Engineer: How does a small helical binder grip a surface where aromatic rings lie among arginines, acids and serines? The target is a colicin immunity domain-containing protein from Pseudomonas aeruginosa.

Target sequence: MSKAMVDLAKQLVESKIGGSEFASKFFSQWRAERASGQLRGDDKNLGSCLSELFSLADSCVDGERVNQSDLTEVELRAEVKSTLARFKYI

Starting binder, 69 residues: MSKTSKIYYKFLKKIIGNEKLKEKLISKNPKFDNLFEFFASSEGDPELVEQFLKLNKDKIEQMIKIVKQ

This is the structural model for those sequences.
Amino acid sequence: MSKAMVDLAKQLVESKIGGSEFASKFFSQWRAERASGQLRGDDKNLGSCLSELFSLADSCVDGERVNQSDLTEVELRAEVKSTLARFKYI
Amino acid sequence: MSKTSKIYYKFLKKIIGNEKLKEKLISKNPKFDNLFEFFASSEGDPELVEQFLKLNKDKIEQMIKIVKQ
């Protein structure tokens, strides 16, 4: 696992990218790292952080909520900021 | 792993092994493909799988409901 997806999350928190762009780039990076074998990792803190970020990215919606976990861009940014702080990346 | 997490784990293993069920779920909600991707990526890491199952409980329950229809 690389820190590229954490860096994307930081850009979201800093309002440099929106929730839709964050989610799209996050999943593209995840799939690329899986394909190259980079997702294998010994960093438990990073792995747990990326698992939460994955779930948050998957929960971002632009419209009507379907699932209880669905988040607006504002809510997504707040949750991502909280996650990064808890795992000590900010 | 809790009893609930074992149920979700077995369900997702069944879905990954059955392309027709997987396609049915993706046709109902294309975002489910992301969850299948994560589940496949987390195999071999029990702590990560457990965390994933807990974090995505509501989405997995939605999948179960759709499969039962």
């Amino acid at each position: 696992m690389s820190k590229a997806m954490v860096d994307l999350a930081k850009q979201l928190v800093e309002s440099k990218i929106g929730g839709s762009e964050f989610a799209s780039k996050f999943f593209s990076q995840w799939r690329a790292e899986r394909a190259s074998g980079q997702l294998r990792g010994d960093d438990k803190n990073l792995g747990s952080c990326l698992s939460e970020l994955f779930s948050l990215a998957d929960s971002c919606v632009d419209g009507e909520r379907v699932n209880q976990s669905d988040l607006t861009e504002v809510e997504l940014r707040a949750e991502v900021k909280s996650t990064l702080a808890r795992f000590k990346y900010i | 792993m809790s009893k609930t997490s074992k149920i979700y784990y077995k369900f997702l293993k069944k879905i990954i092994g059955n392309e027709k069920l997987k396609e049915k779920l993706i046709s109902k909600n294309p975002k489910f493909d992301n969850l299948f991707e994560f589940f496949a990526s987390s195999e071999g890491d029990p702590e990560l799988v457990e965390q994933f199952l807990k974090l995505n409980k509501d989405k997995i329950e939605q999948m179960i409901k759709i499969v039962k229809q």

Analyst: It has to cover the rings while giving their polar neighbours partners. Binder helix 3 lies across the target's F27, W30, R31, R34 and F54, and helix 4 follows a more polar stretch from K44 to S69. Every structure and binding outcome here comes from computation, not experiment.

Engineer: The first step is E37P+E47D. Can it out-bind the starting design?

Analyst: No, it is predicted to fall far short. Binder E37 lies against target W30 and forms salt bridges with R31 and R34, while E47 pairs with target K44. The variant has no reliable pose. Proline removes a charge and may distort helix 3, and aspartate shortens the reach to the lysine, but their effects can't be separated.

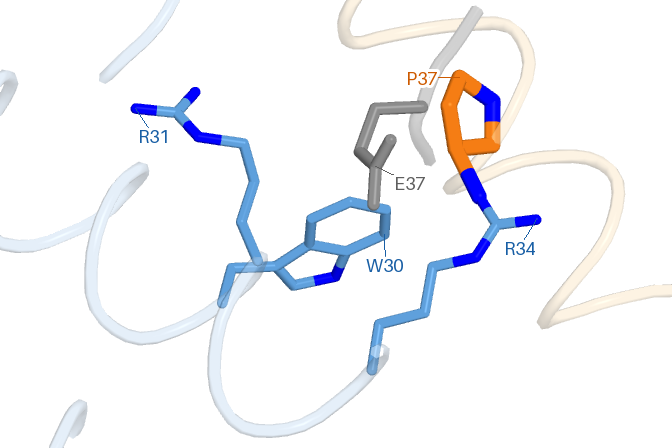
E37P beside target W30, R31 and R34, with the old side chain gray, the new one orange and target residues blue. The close-ups each come from a single predicted structure, whose polar contacts are dashed; only those that persist from model to model count as bonds in the text.

Engineer: How should E37K alone rank against the start?

Analyst: Far below it in predicted binding, with no dependable pose. A positive charge replaces the acid facing the target's two arginines, so attraction probably turns into repulsion.

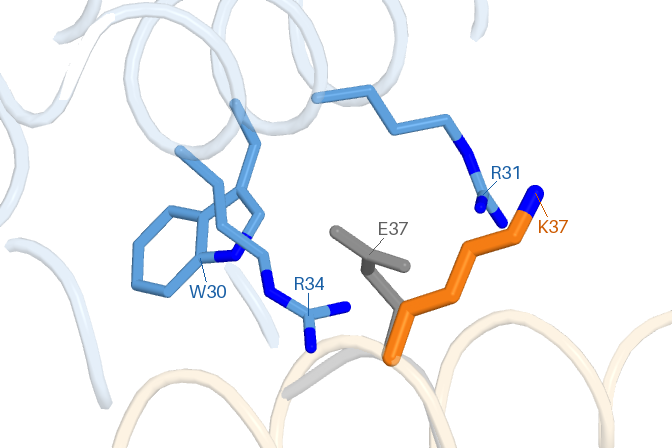
E37K laid onto the earlier design's pose, near target W30, R31 and R34.

Engineer: Does D58Q in binder helix 4 strengthen or weaken the complex?

Analyst: Neither, as modelled. The aspartate hydrogen-bonds to target S69, including its backbone, whereas glutamine only brushes Q68 and S69. Those bonds seem dispensable, at least with a neutral polar replacement.

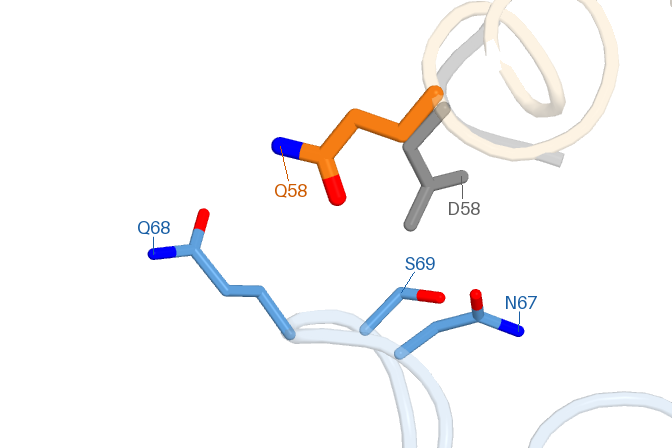
D58Q with target N67, Q68 and S69.

Engineer: Does Q51V leave binding intact?

Analyst: Yes, predicted binding is essentially untouched. Q51 on helix 4 rests on target S48 and bonds to its backbone, while valine just grazes target S51. That bond appears to add little, and the start remains the current lead.

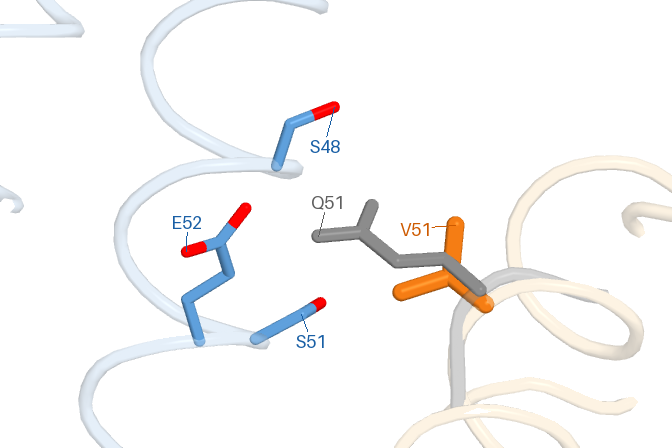
Q51V near target S48, S51 and E52.

Engineer: How would you describe the impact of S41A+L55E?

Analyst: Strongly negative, by prediction. Binder S41 hydrogen-bonds to target W30, and L55 leans on target E52. The variant can't be placed with confidence. Setting an acid against E52 could be costly, though this step alone can't assign blame.

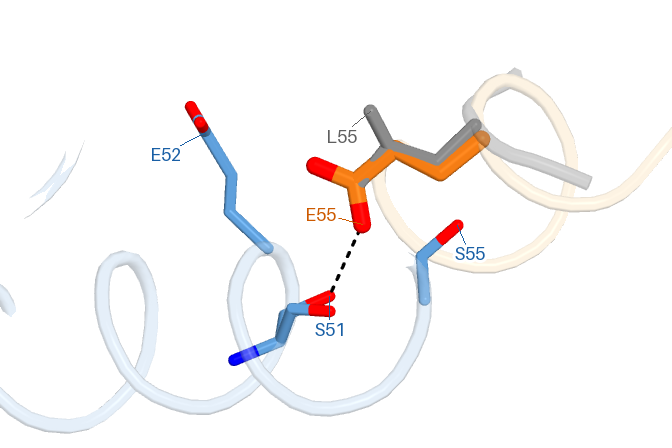
L55E with target S51, E52 and S55.

Engineer: If S41I were built, would it beat the current lead?

Analyst: Probably not; it is expected to fall short. Isoleucine can't make serine's hydrogen bond to target W30, and its branching near the backbone may fit poorly beside the ring. Without a trustworthy pose, that is conjecture.

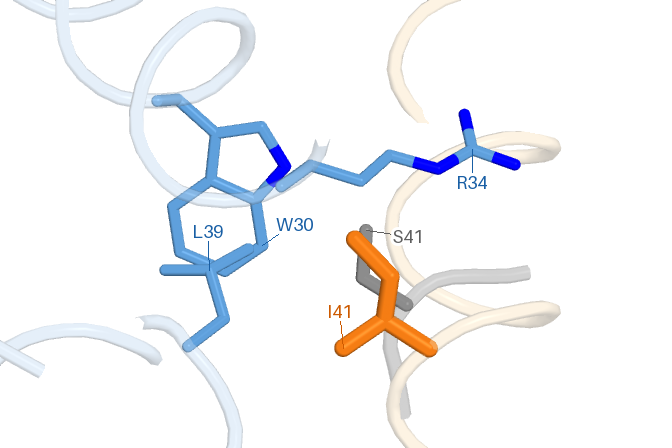
S41I beside target W30, R34 and L39.

Engineer: Can N34Y out-bind the current lead?

Analyst: No, it is computed to bind less well, and its placement is uncertain. N34 on helix 3 sits against target F27 and F54 while hydrogen-bonding to target R31 and D58. A small amide can both donate and accept hydrogen bonds there, and tyrosine is probably too large for the same space.

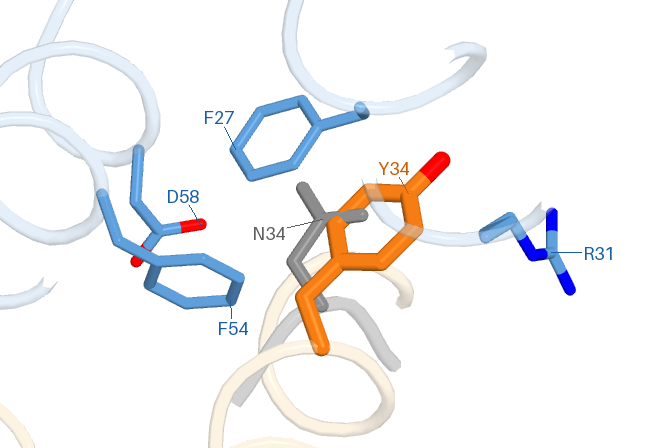
N34Y among target F27, R31, F54 and D58.

Engineer: Where does S41A rank on its own?

Analyst: Far above the current lead in predicted binding, so it is carried forward. Alanine gives up the hydrogen bond but nestles against target W30 and R34. Binder D33 loses its salt bridge to target R31, and E37 loses its hold on target R34, so the contacts hardly explain so large a gain. Alanine may stabilize the helix and avoid the cost of burying a hydroxyl. The result also points to L55E as the trouble in the earlier pair.

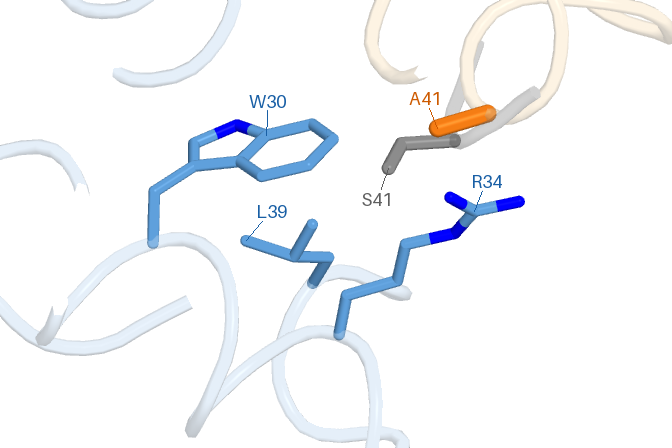
S41A with target W30, R34 and L39.

Engineer: Does A41E+S42N strengthen or weaken that new complex?

Analyst: It strengthens the modelled complex and becomes the current lead. E41 keeps alanine's contacts, reaches target L39 and forms a salt bridge with target R34. Position 42, previously without a steady partner, now skims target W30. Binder E37 also regains its bridge to R34. Glutamate plausibly suits the site because its carbon stem lies along the ring while its tip meets the arginine, though the two edits share the credit.

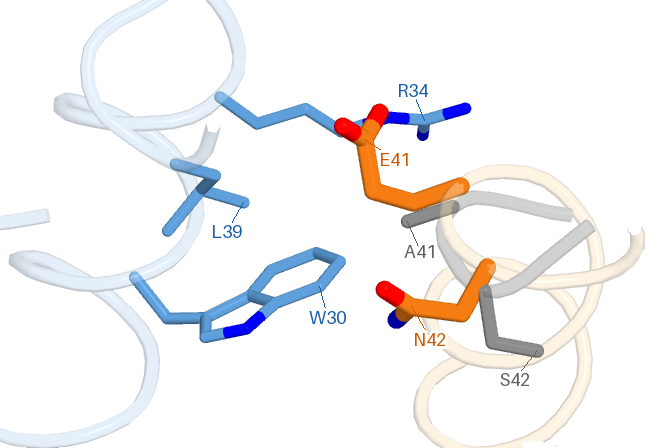
A41E+S42N near target W30, R34 and L39.

Engineer: Does binding survive D58K intact?

Analyst: No, the edit is predicted to impair it. Binder D58 bonds to the loop at target Q68 and S69, where lysine finds no lasting contact, and the bridge from E37 to target R34 also goes. Since glutamine is tolerated in the starting design, lysine's charge or length may matter more than the lost hydrogen bonds.

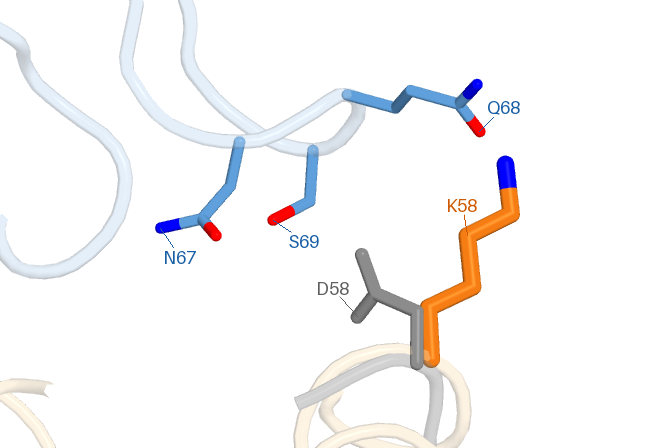
D58K beside target N67, Q68 and S69.

Engineer: What is the impact of L35I+Q62E?

Analyst: Most likely negative, going by the prediction. On helix 3, L35 grazes target F54 and D58, and isoleucine grazes only the latter. On helix 4, position 62 brushes target N67 either way. Some contacts even appear elsewhere, so the interface doesn't explain the decline.

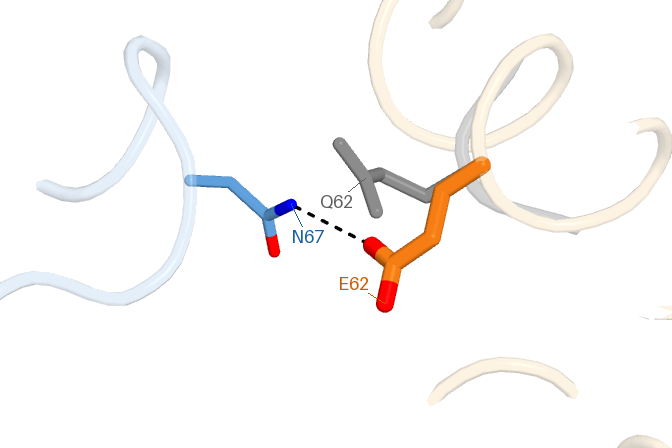
Q62E next to target N67.

Engineer: Suppose F38N+F52H were made. Would it beat the current lead?

Analyst: Probably not; it is expected to trail by a wide margin. Binder F38 spans target W30, S51 and F54. Asparagine still meets F54 and bonds to the backbone of S51, but leaves W30. Position 52 trades a faint touch on target S51 for one on S55. Lost aromatic packing is a likely cost, which new polar contacts don't repay, but neither edit is isolated.

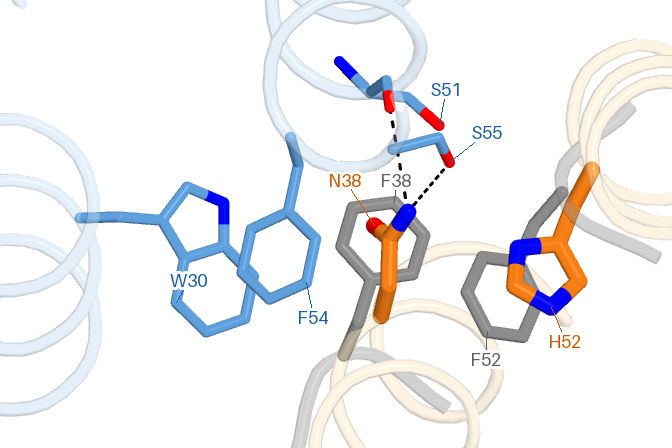
F38N+F52H with target W30, S51, F54 and S55.

Engineer: Can K28A+N29I out-bind the current lead?

Analyst: No, the prediction is a tie, so the edits aren't kept. These positions, in helix 2 and the following loop, have no steady contact with the target before or after, which probably explains it.

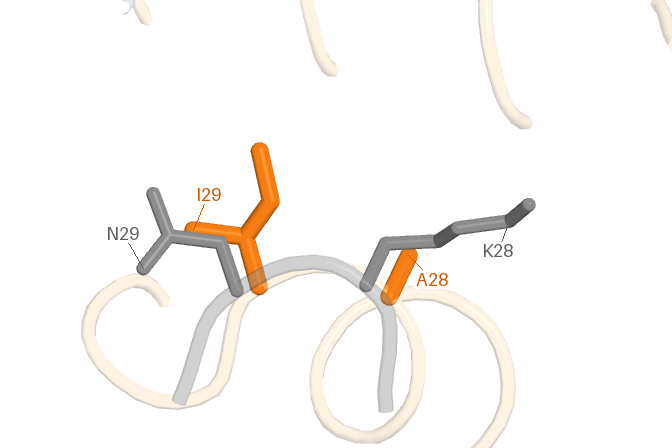
K28A+N29I, with no target residue close enough to draw.

Engineer: How should F39V+D58I be ranked?

Analyst: Far below the current lead in computed binding. Isoleucine rests on target Q68 but loses aspartate's hydrogen bonds to that loop, and binder K31 and E37 lose some of their contacts too. Position 39 on helix 3 engages the target in neither form, so shrinking it may disturb the binder's own packing. Either edit could be responsible.

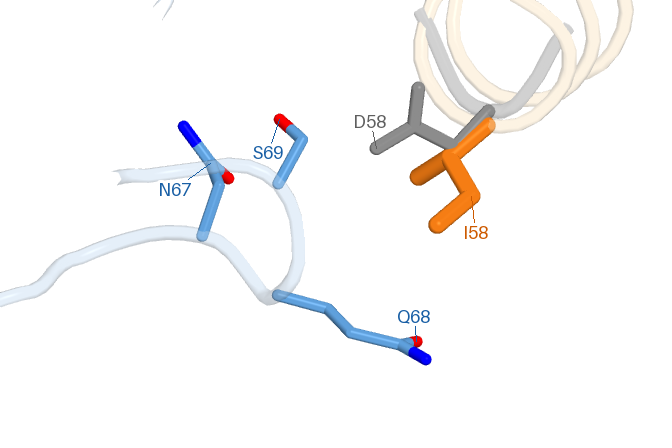
D58I near target N67, Q68 and S69.

Engineer: Is the complex stronger or weaker with F32R?

Analyst: Neither, in the prediction. This helix 3 position has no stable target partner with either side chain. Binder D33 regains its bridge to target R31 and L35 settles against target D58, without evident benefit. The current lead stands.

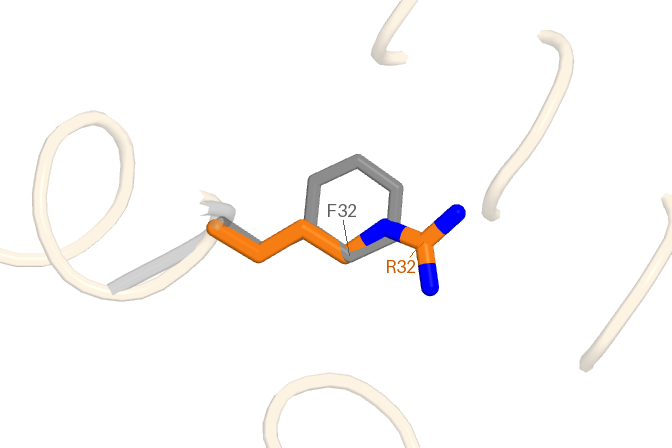
F32R, with no target residue near enough to show.

Engineer: Does E37R+E41Y leave binding intact?

Analyst: No, predicted binding suffers badly, and no convincing pose emerges. Both glutamates pair with target R34, and E37 also with R31. The step removes both acids and adds a positive charge and a bulky ring. Repulsion would fit the E37K result, though tyrosine may contribute.

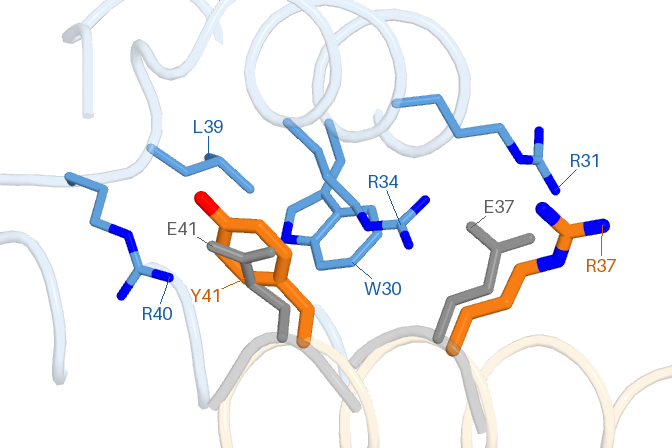
E37R+E41Y among target W30, R31, R34, L39 and R40.

Engineer: And how would you describe the impact of E41S?

Analyst: Strongly negative, as computed. Serine still touches target W30 and R34 and hydrogen-bonds to the arginine, but the salt bridge and the contact with target L39 are gone. N42 is still present, so this isolates glutamate's advantage over serine. Alanine also beats serine without any charge, which suggests the hydroxyl or weaker helix formation is part of the cost.

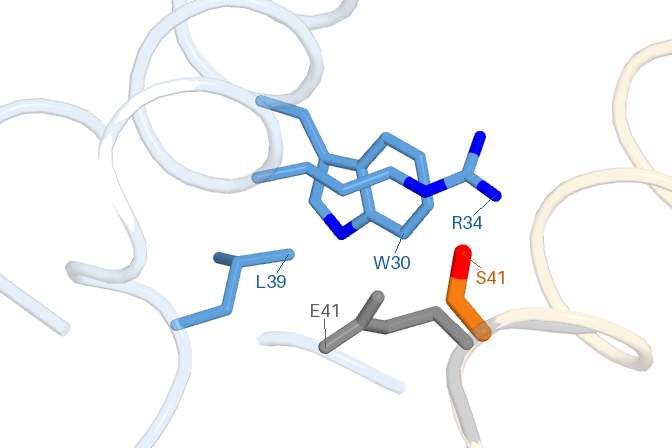
E41S beside target W30, R34 and L39.

Engineer: Which design is best overall?

Analyst: The one carrying S41E+S42N relative to the start, reached through S41A. It has a confident modelled interface and is predicted to bind far better than the starting design.

Final sequence: MSKTSKIYYKFLKKIIGNEKLKEKLISKNPKFDNLFEFFAENEGDPELVEQFLKLNKDKIEQMIKIVKQ

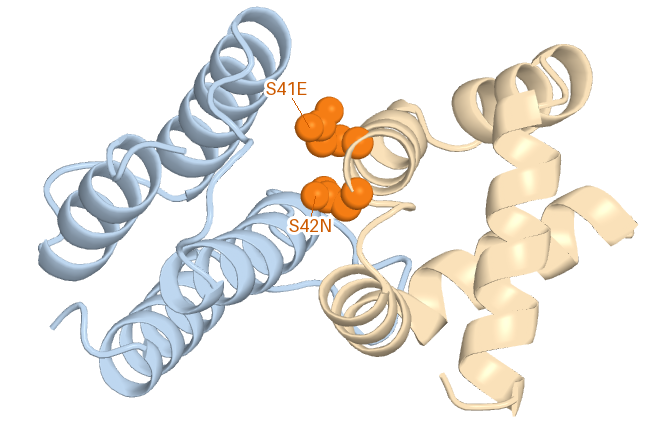
The whole final complex, with the target pale blue, the binder pale orange and side chains that differ from the start as orange spheres.

Engineer: So what does this target want from a binder?

Analyst: On helix 3, the predictions favor glutamates at 37 and 41, lying against target W30 and meeting its neighbouring arginines, R31 and R34. Alanine also serves at 41, where serine and isoleucine fare worse. They favor a small amide at 34 and, on the evidence of a paired edit, an aromatic ring at 38 across target W30 and F54.

Binder K31 and K59 engage target D58, and N56 bonds to target S55, though no step tests them. Binder 55 seems to prefer leucine to an acid beside target E52. Binder 58 suits aspartate or glutamine, and 51 tolerates valine.

The predictions argue against positive charge at binder 37 or 58 and a large ring at 34. They also suggest caution in replacing binder F39 or F52, which may support the fold while making little contact with the target.